Engineer: The target is a DUF2853 family protein from Bartonella: MTNDLADIKLYDPNPDEAAIERLRHRLALVMKKQDASLVATSDPQELERVEKWVQDILGADEQSAKRSVLKVANMMSGDRRKSRMTFYYLIARQLNALHKI

The starting nanobody, numbered sequentially, is: EVQLVESGGGLVQPGRSLTLSCAASGSVNIYLYMGWYRQAPGKQRELVAAIGGFGTNYADSVKGRFTISRDNAKNSIYLQMNSLRPEDTALYYCARAVGLEGPTIYWGQGTQVTVSS

Predicted complex (target, then binder):
Amino acid sequence: MTNDLADIKLYDPNPDEAAIERLRHRLALVMKKQDASLVATSDPQELERVEKWVQDILGADEQSAKRSVLKVANMMSGDRRKSRMTFYYLIARQLNALHKI
Amino acid sequence: EVQLVESGGGLVQPGRSLTLSCAASGSVNIYLYMGWYRQAPGKQRELVAAIGGFGTNYADSVKGRFTISRDNAKNSIYLQMNSLRPEDTALYYCARAVGLEGPTIYWGQGTQVTVSS
């Protein structure tokens, strides 16, 4: 049982479930740590780590990675407990890069 | 505080069309979904259609007949219901997702749609 799908559906009501599964596998080590299931979008170090992942995995250039990370952080600004799965999924969705996960 | 006001329900004959409207008050995050659910007597509430920042979702029973749309300037969503059938008879609820401290759904009071000869 997982709440990732339900949380992602708040933003994307017909999500790519296969991409969610691939993302879950990529983030498995990170997600095993309780502290790491959430993302602190006010923490510049956290955002830099996400930006590097976006560049490395999704193939985005540095500027596109920074813009997409900030845009999705703003989209989620009303959610005080920002799920890491949702954050990464929406960045890939924003960049039309779900197939690259 | 979020308030949702539905309108447009009524009694119509099978095969006819009806448009439901839902206006949301207050501050609206246009990236979170809004949608329509319905509940027929003795049945559980079910999703009809939803629209979010990244697309739409429709129940299989309404695909091709119903269309959800959003007007962000009016903080409103609409449900165009074509080719109505008696089994579409239900109380239709507007719903809006809010992400404060985890996902929360706000519901309207509902508007009745009755499809009968």

Analyst: All structures and binding effects here are computed predictions, not measurements.

Engineer: Take N29S/F54P/T56D. Binder Asn29 hydrogen-bonds to target Met75's backbone, and Thr56 grazes target Pro13 and Asn14. Binder Phe54 lies against target Tyr11, Asp12, Met75, Leu90, Arg93 and Gln94, its backbone bonding to Arg93. Could these mutations give a tighter hold?

Analyst: No, a looser hold is predicted, with no reliable pose. Proline lacks both the aromatic ring and a backbone NH, which may matter, but the three effects can't be separated.

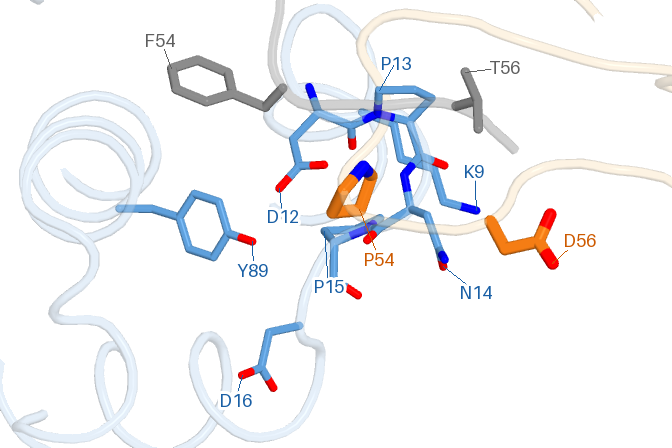
F54P/T56D overlaid on the earlier pose, with old side chains gray, new ones orange, and target residues, including Asp12, Pro13 and Asn14, blue. Here and below, any dashes link polar atoms that lie close in one sampled model; the text goes by what most predictions agree on, which may be fewer bonds.

Engineer: In CDR1, Leu32 rests on target Leu10 and Tyr11. Does L32Y leave binding unchanged?

Analyst: No, predicted binding goes up, making this the working design. Tyrosine keeps both contacts and hydrogen-bonds to target Asp79, so it probably suits a hydrophobic patch with an acidic edge. Nearby, binder Tyr31 gains a bond to target Asn74, while binder Asn29 loses its own.

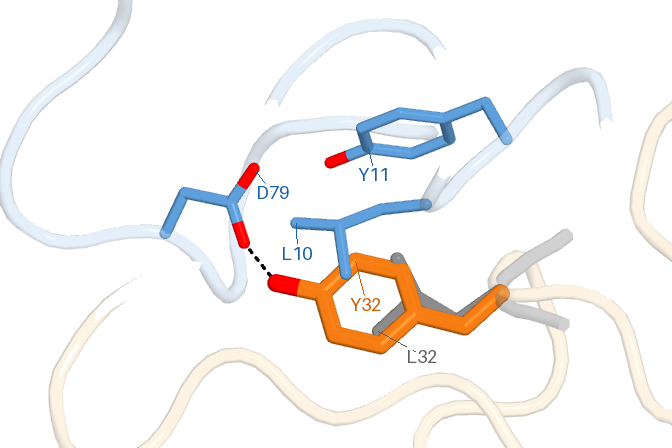
L32Y beside target Leu10, Tyr11 and Asp79.

Engineer: In CDR3, Ala97 touches target Leu10. If A97Y were the only difference, would binding remain the same?

Analyst: No, it is predicted to decrease. No dependable pose emerges, so a poor fit for the rigid ring is only an inference.

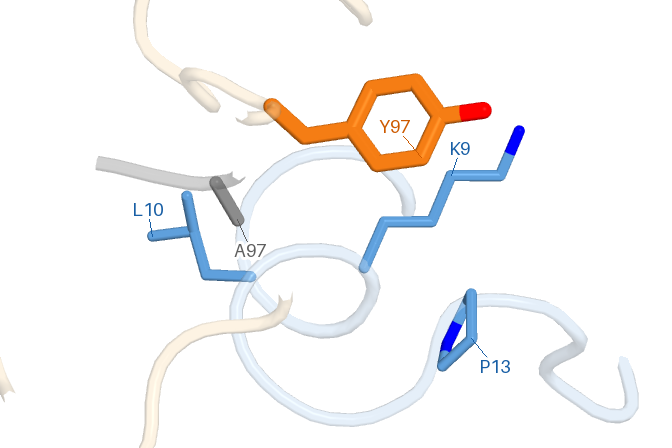
A97Y near target Lys9, Leu10 and Pro13.

Engineer: Binder Gly99 only brushes target Leu10. Is binding lost with G99R?

Analyst: No, a large gain is predicted, and G99R joins the working design. Arginine lies against target Leu10 and forms salt bridges with Asp7 and Asp79. Its length and positive charge probably let CDR3 use acidic partners that glycine cannot reach.

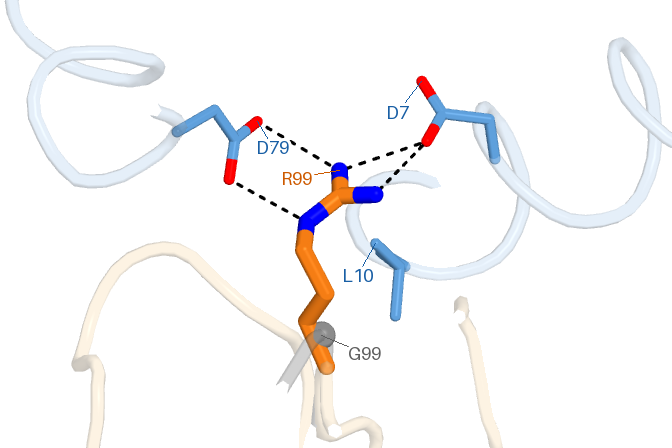
G99R with target Asp7, Leu10 and Asp79.

Engineer: Next is Y31L/Y33M/F54Q. Binder Tyr31 contacts target Tyr11, Asn74 and Met75. Binder Tyr33 touches target Lys9 and Pro13 and pairs backbones with Leu10, while Phe54 covers target Met75, Leu90, Arg93 and Gln94. Would you keep this design or drop it?

Analyst: Drop it; predicted binding suffers badly, and the pose is uncertain. Removing three aromatic rings together may sacrifice too much packing.

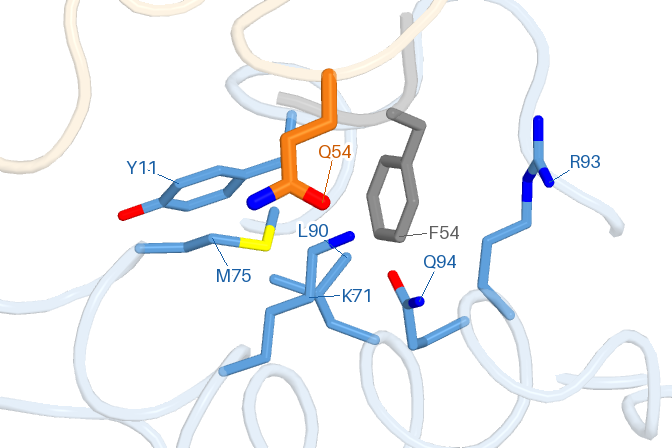
F54Q overlaid on the earlier pose, near target Met75, Leu90, Arg93 and Gln94.

Engineer: A97N replaces the binder's alanine against target Leu10. Should we consider it a downgrade?

Analyst: Yes, a large predicted downgrade, without a trustworthy pose. A polar amide may be costly to bury beside leucine, whose side chain offers no hydrogen bonds.

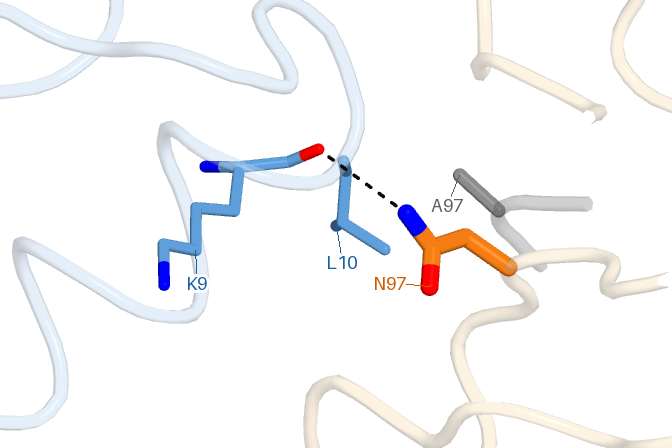
A97N beside target Lys9 and Leu10.

Engineer: In CDR2, Gly53 scarcely reaches target Met75. Could G53R tighten the hold?

Analyst: No, the modelled hold is far looser, with no convincing placement. The loop may need glycine's small size or backbone freedom.

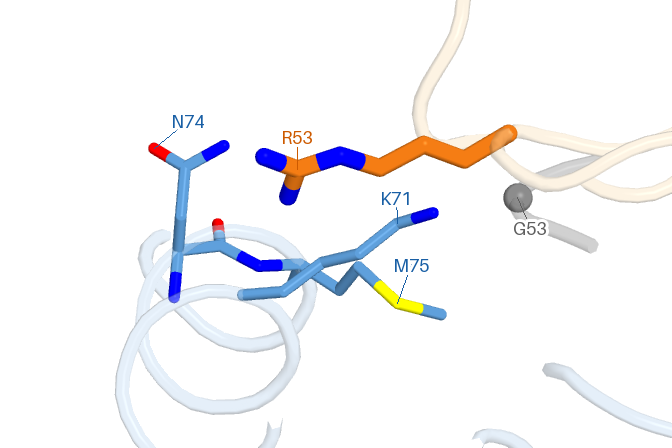
G53R overlaid on the earlier pose, near target Lys71, Asn74 and Met75.

Engineer: Back to binder Ala97, on target Leu10. Does A97W leave binding unchanged?

Analyst: No, predicted binding goes down sharply. Tryptophan still touches Leu10, but binder Tyr33 loses target Lys9, and binder Leu47 and Ala50 lose target Pro13. The bulky ring probably pushes that neighbouring surface away.

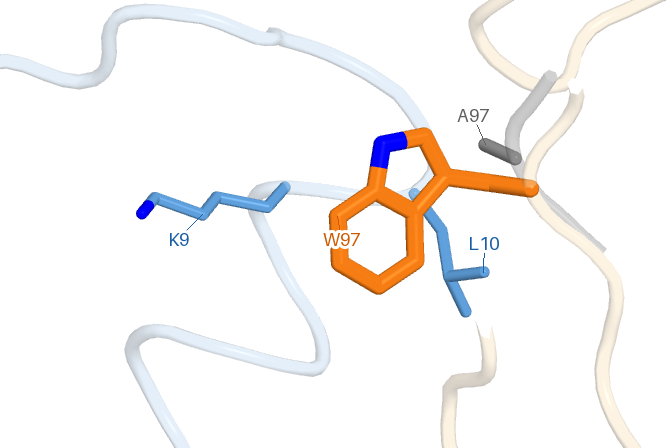
A97W beside target Lys9 and Leu10.

Engineer: If A97L, at that same contact with target Leu10, were the only difference, would binding remain the same?

Analyst: Yes, it is expected to stay about the same, so Ala97 remains. Leucine touches target Lys9 as well as Leu10, and the binder gains hydrogen bonds to target Tyr11, but loses one to Asn74 and some Pro13 packing. An aliphatic side chain seems tolerable, with gains offsetting losses.

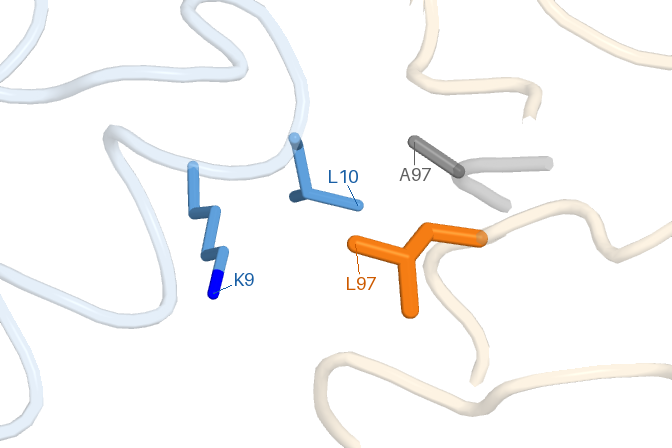
A97L beside target Lys9 and Leu10.

Engineer: Binder Phe54 sits against target Met75, Leu90, Arg93 and Gln94. Is binding lost with F54L?

Analyst: No, a gain is predicted, and the working design takes F54L. Leucine keeps the first three partners and trades target Gln94 for Asp12. A branched hydrophobic side chain may fit better than a flat ring, though the contacts alone don't explain the gain.

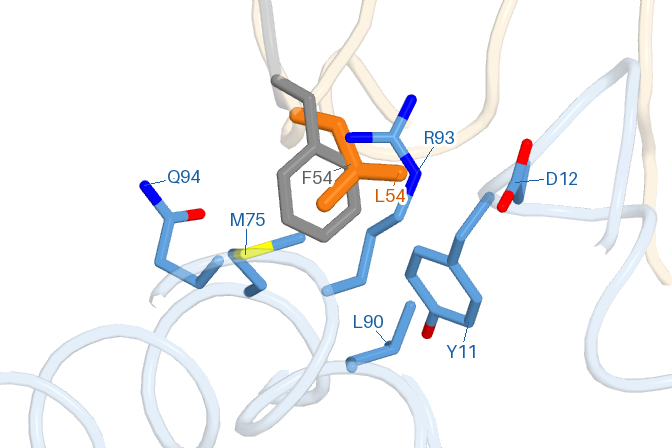
F54L among target Asp12, Met75, Leu90, Arg93 and Gln94.

Engineer: Consider Y31N/Y32N/G53V. Binder Tyr31 bonds to target Asn74 and touches Met75; Tyr32 engages target Leu10, Tyr11 and Asp79; Gly53 skims target Met75 and Gln94. Keep it or drop it?

Analyst: Drop it; computed binding suffers greatly. Binder Asn31 has no stable contact, and Asn32 loses target Asp79 and hardly reaches Leu10 or Tyr11. Binder Val53 does gain packing and a backbone bond with target Tyr11. The weakened CDR1 contacts plausibly outweigh that, though no mutation is isolated here.

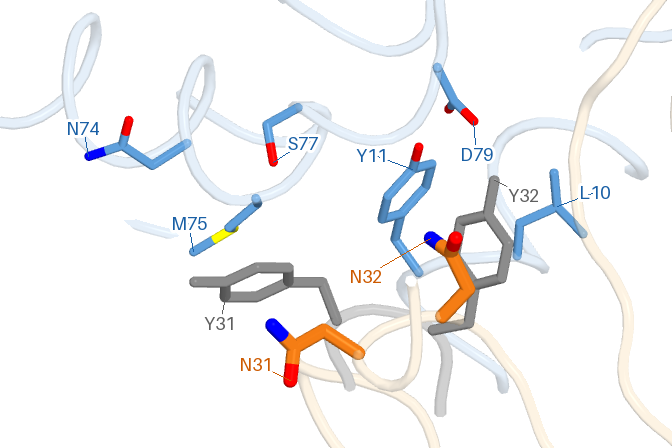
Y31N/Y32N near target Leu10, Tyr11, Asn74, Met75 and Asp79.

Engineer: Y31F/Y33R/A97L alters binder Tyr31 at target Asn74 and Met75, Tyr33 at target Lys9, Leu10 and Pro13, and Ala97 at target Leu10. Should it count as a downgrade?

Analyst: Yes, a severe predicted downgrade. Binder Phe31 touches target Tyr11 and Met75 but cannot make the Asn74 bond. Binder Arg33 keeps its backbone bond yet loses target Lys9, perhaps through charge repulsion. Binder Leu97 still meets target Leu10, while Leu47 and Ala50 leave target Pro13. A97L alone is roughly neutral in an earlier design, which suggests the other mutations or the combination.

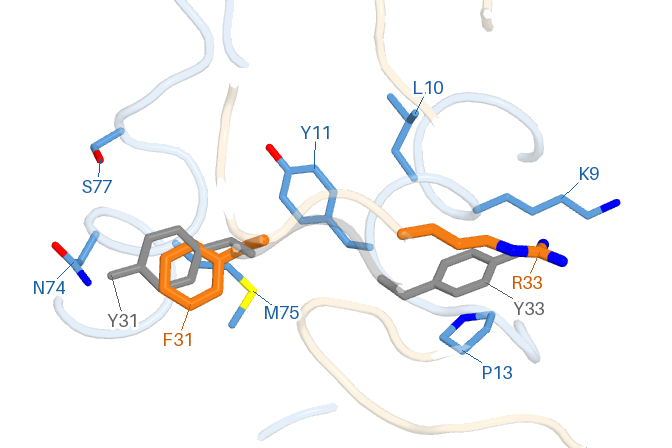
Y31F/Y33R near target Lys9, Pro13, Asn74 and Met75.

Engineer: Y33R/G53R/A97G changes binder Tyr33 and Ala97, with those same partners, and Gly53, at the edge of target Met75 and Gln94. Could it give a tighter hold?

Analyst: No, a much looser hold is predicted, and the pose is unresolved. G53R is harmful alone in an earlier design and may be enough to explain this.

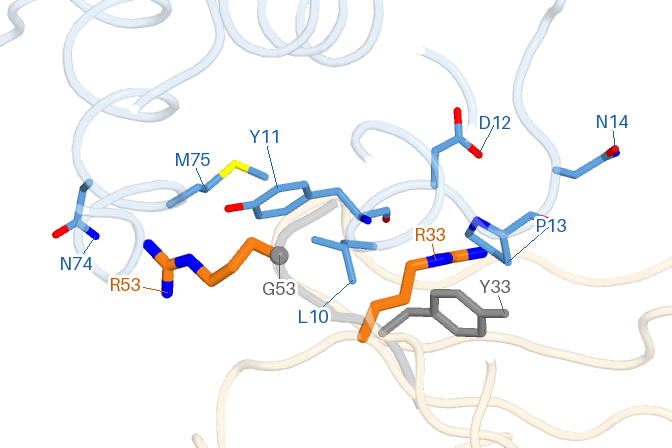
Y33R/G53R overlaid on the earlier pose, near target Leu10, Tyr11, Pro13 and Met75.

Engineer: Now Y32L/N57W/A97G. Binder Tyr32 contacts target Leu10, Tyr11 and Asp79, Asn57 grazes target Pro13 and Arg93, and Ala97 meets target Leu10. Is binding unchanged?

Analyst: No, modelled binding falls steeply. Binder Leu32 keeps target Leu10 and Tyr11 but loses the Asp79 bond, and Gly97 nearly loses target Leu10. Binder Trp57 reaches target Asn14, apparently too little to offset the combined losses.

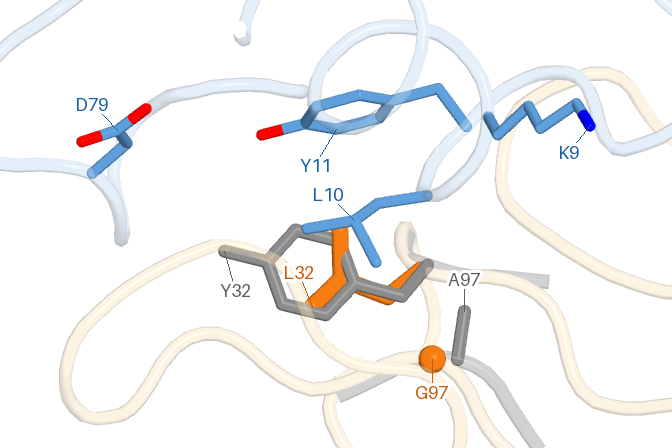
Y32L/A97G near target Leu10, Tyr11 and Asp79.

Engineer: Binder Tyr31 bonds to target Asn74 and leans on Met75. With Y31N as the only difference, would binding remain the same?

Analyst: Yes, predicted binding is about the same, and Tyr31 stays. Asparagine touches target Met75 and bonds to its backbone, apparently exchanging one hydrogen bond for another. Y31N by itself therefore seems unlikely to explain the drop with Y31N/Y32N/G53V.

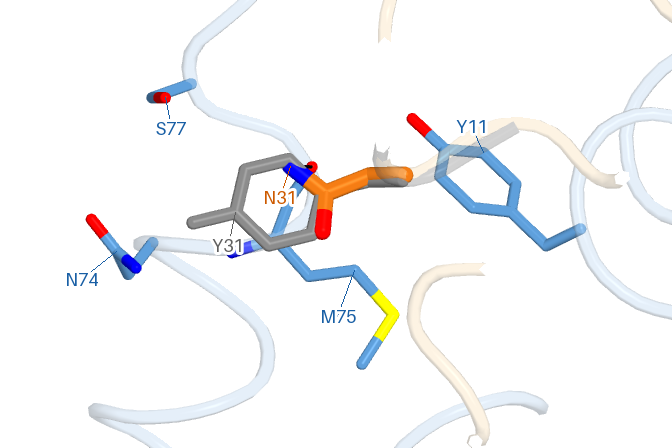
Y31N beside target Asn74 and Met75.

Engineer: Take Y33I/A50V/P103Y. Binder Tyr33 contacts target Lys9, Leu10 and Pro13, Ala50 touches target Pro13, and Pro103 in CDR3 rests on target Ala6, Asp7 and Leu10. Is binding lost?

Analyst: No, a gain is predicted, and all three enter the working design. Binder Ile33 keeps the backbone bond to target Leu10 and sits against Tyr11 and Pro13. Binder Val50 stays on target Pro13, and Tyr103 spreads over target Met1, Ala6, Lys9 and Leu10. Closer nonpolar packing may explain it, but the credit belongs to the set.

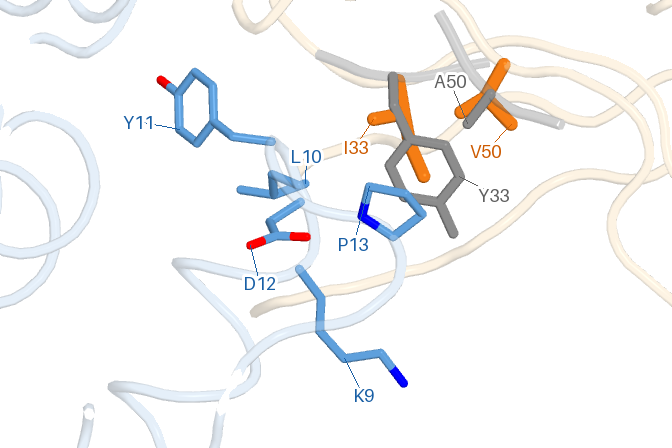
Y33I/A50V near target Leu10, Tyr11 and Pro13.

Engineer: I33V shortens that isoleucine against target Tyr11 and Pro13. Would you keep it or drop it?

Analyst: Either way; predicted binding hardly shifts, so Ile33 stays. Valine preserves both contacts and the backbone bond, suggesting that the extra carbon adds little.

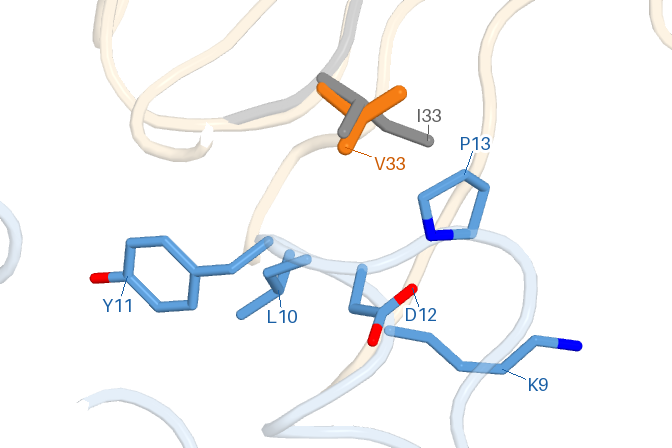
I33V beside target Leu10, Tyr11 and Pro13.

Engineer: Binder Arg99 bridges target Asp7 and Asp79 and lies on Leu10. Should R99M be considered a downgrade?

Analyst: Yes, a major predicted downgrade. Methionine touches target Ala6, Asp7 and Leu10 but forms neither salt bridge, so the charge probably matters more than packing alone.

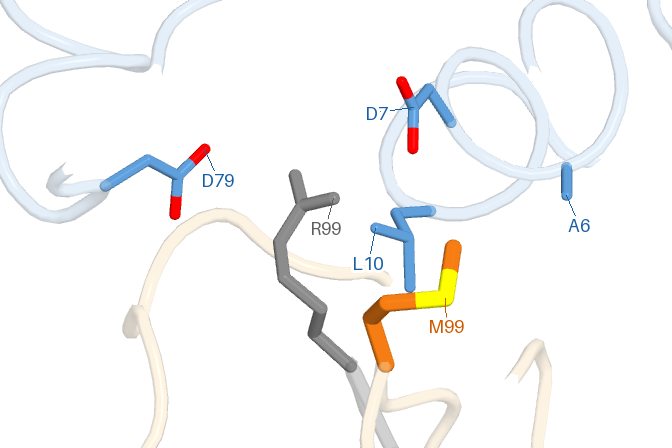
R99M among target Ala6, Asp7, Leu10 and Asp79.

Engineer: Which design is best overall?

Analyst: The one carrying L32Y/Y33I/A50V/F54L/G99R/P103Y, predicted to bind far better than the start, with a confidently modelled interface: EVQLVESGGGLVQPGRSLTLSCAASGSVNIYYIMGWYRQAPGKQRELVAVIGGLGTNYADSVKGRFTISRDNAKNSIYLQMNSLRPEDTALYYCARAVRLEGYTIYWGQGTQVTVSS

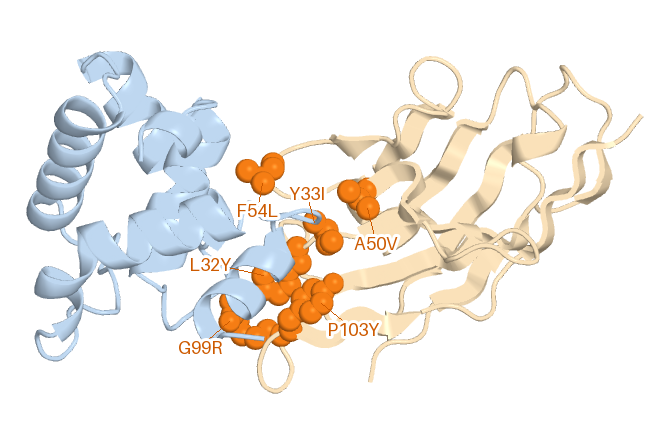
The final complex, with the target pale blue, the binder pale orange, and side chains that differ from the start as orange spheres.

Engineer: What does this target want from a binder?

Analyst: The predictions favor nonpolar packing around target Leu10, Tyr11 and Pro13, with polar partners for the nearby acids. On the binder, that means Arg99 to bridge target Asp7 and Asp79, and Tyr32 to combine packing with a bond to Asp79. At binder position 54, leucine is preferred to phenylalanine against target Met75, Leu90 and Arg93. Binder Ile33, Val50 and Tyr103 are favored as a group, with valine also acceptable at 33. Position 31 takes tyrosine or asparagine, each able to offer a hydrogen bond.

The predictions argue against losing the charge at binder position 99, replacing Gly53 with arginine, or putting an aromatic ring or asparagine at 97, where alanine or leucine fits.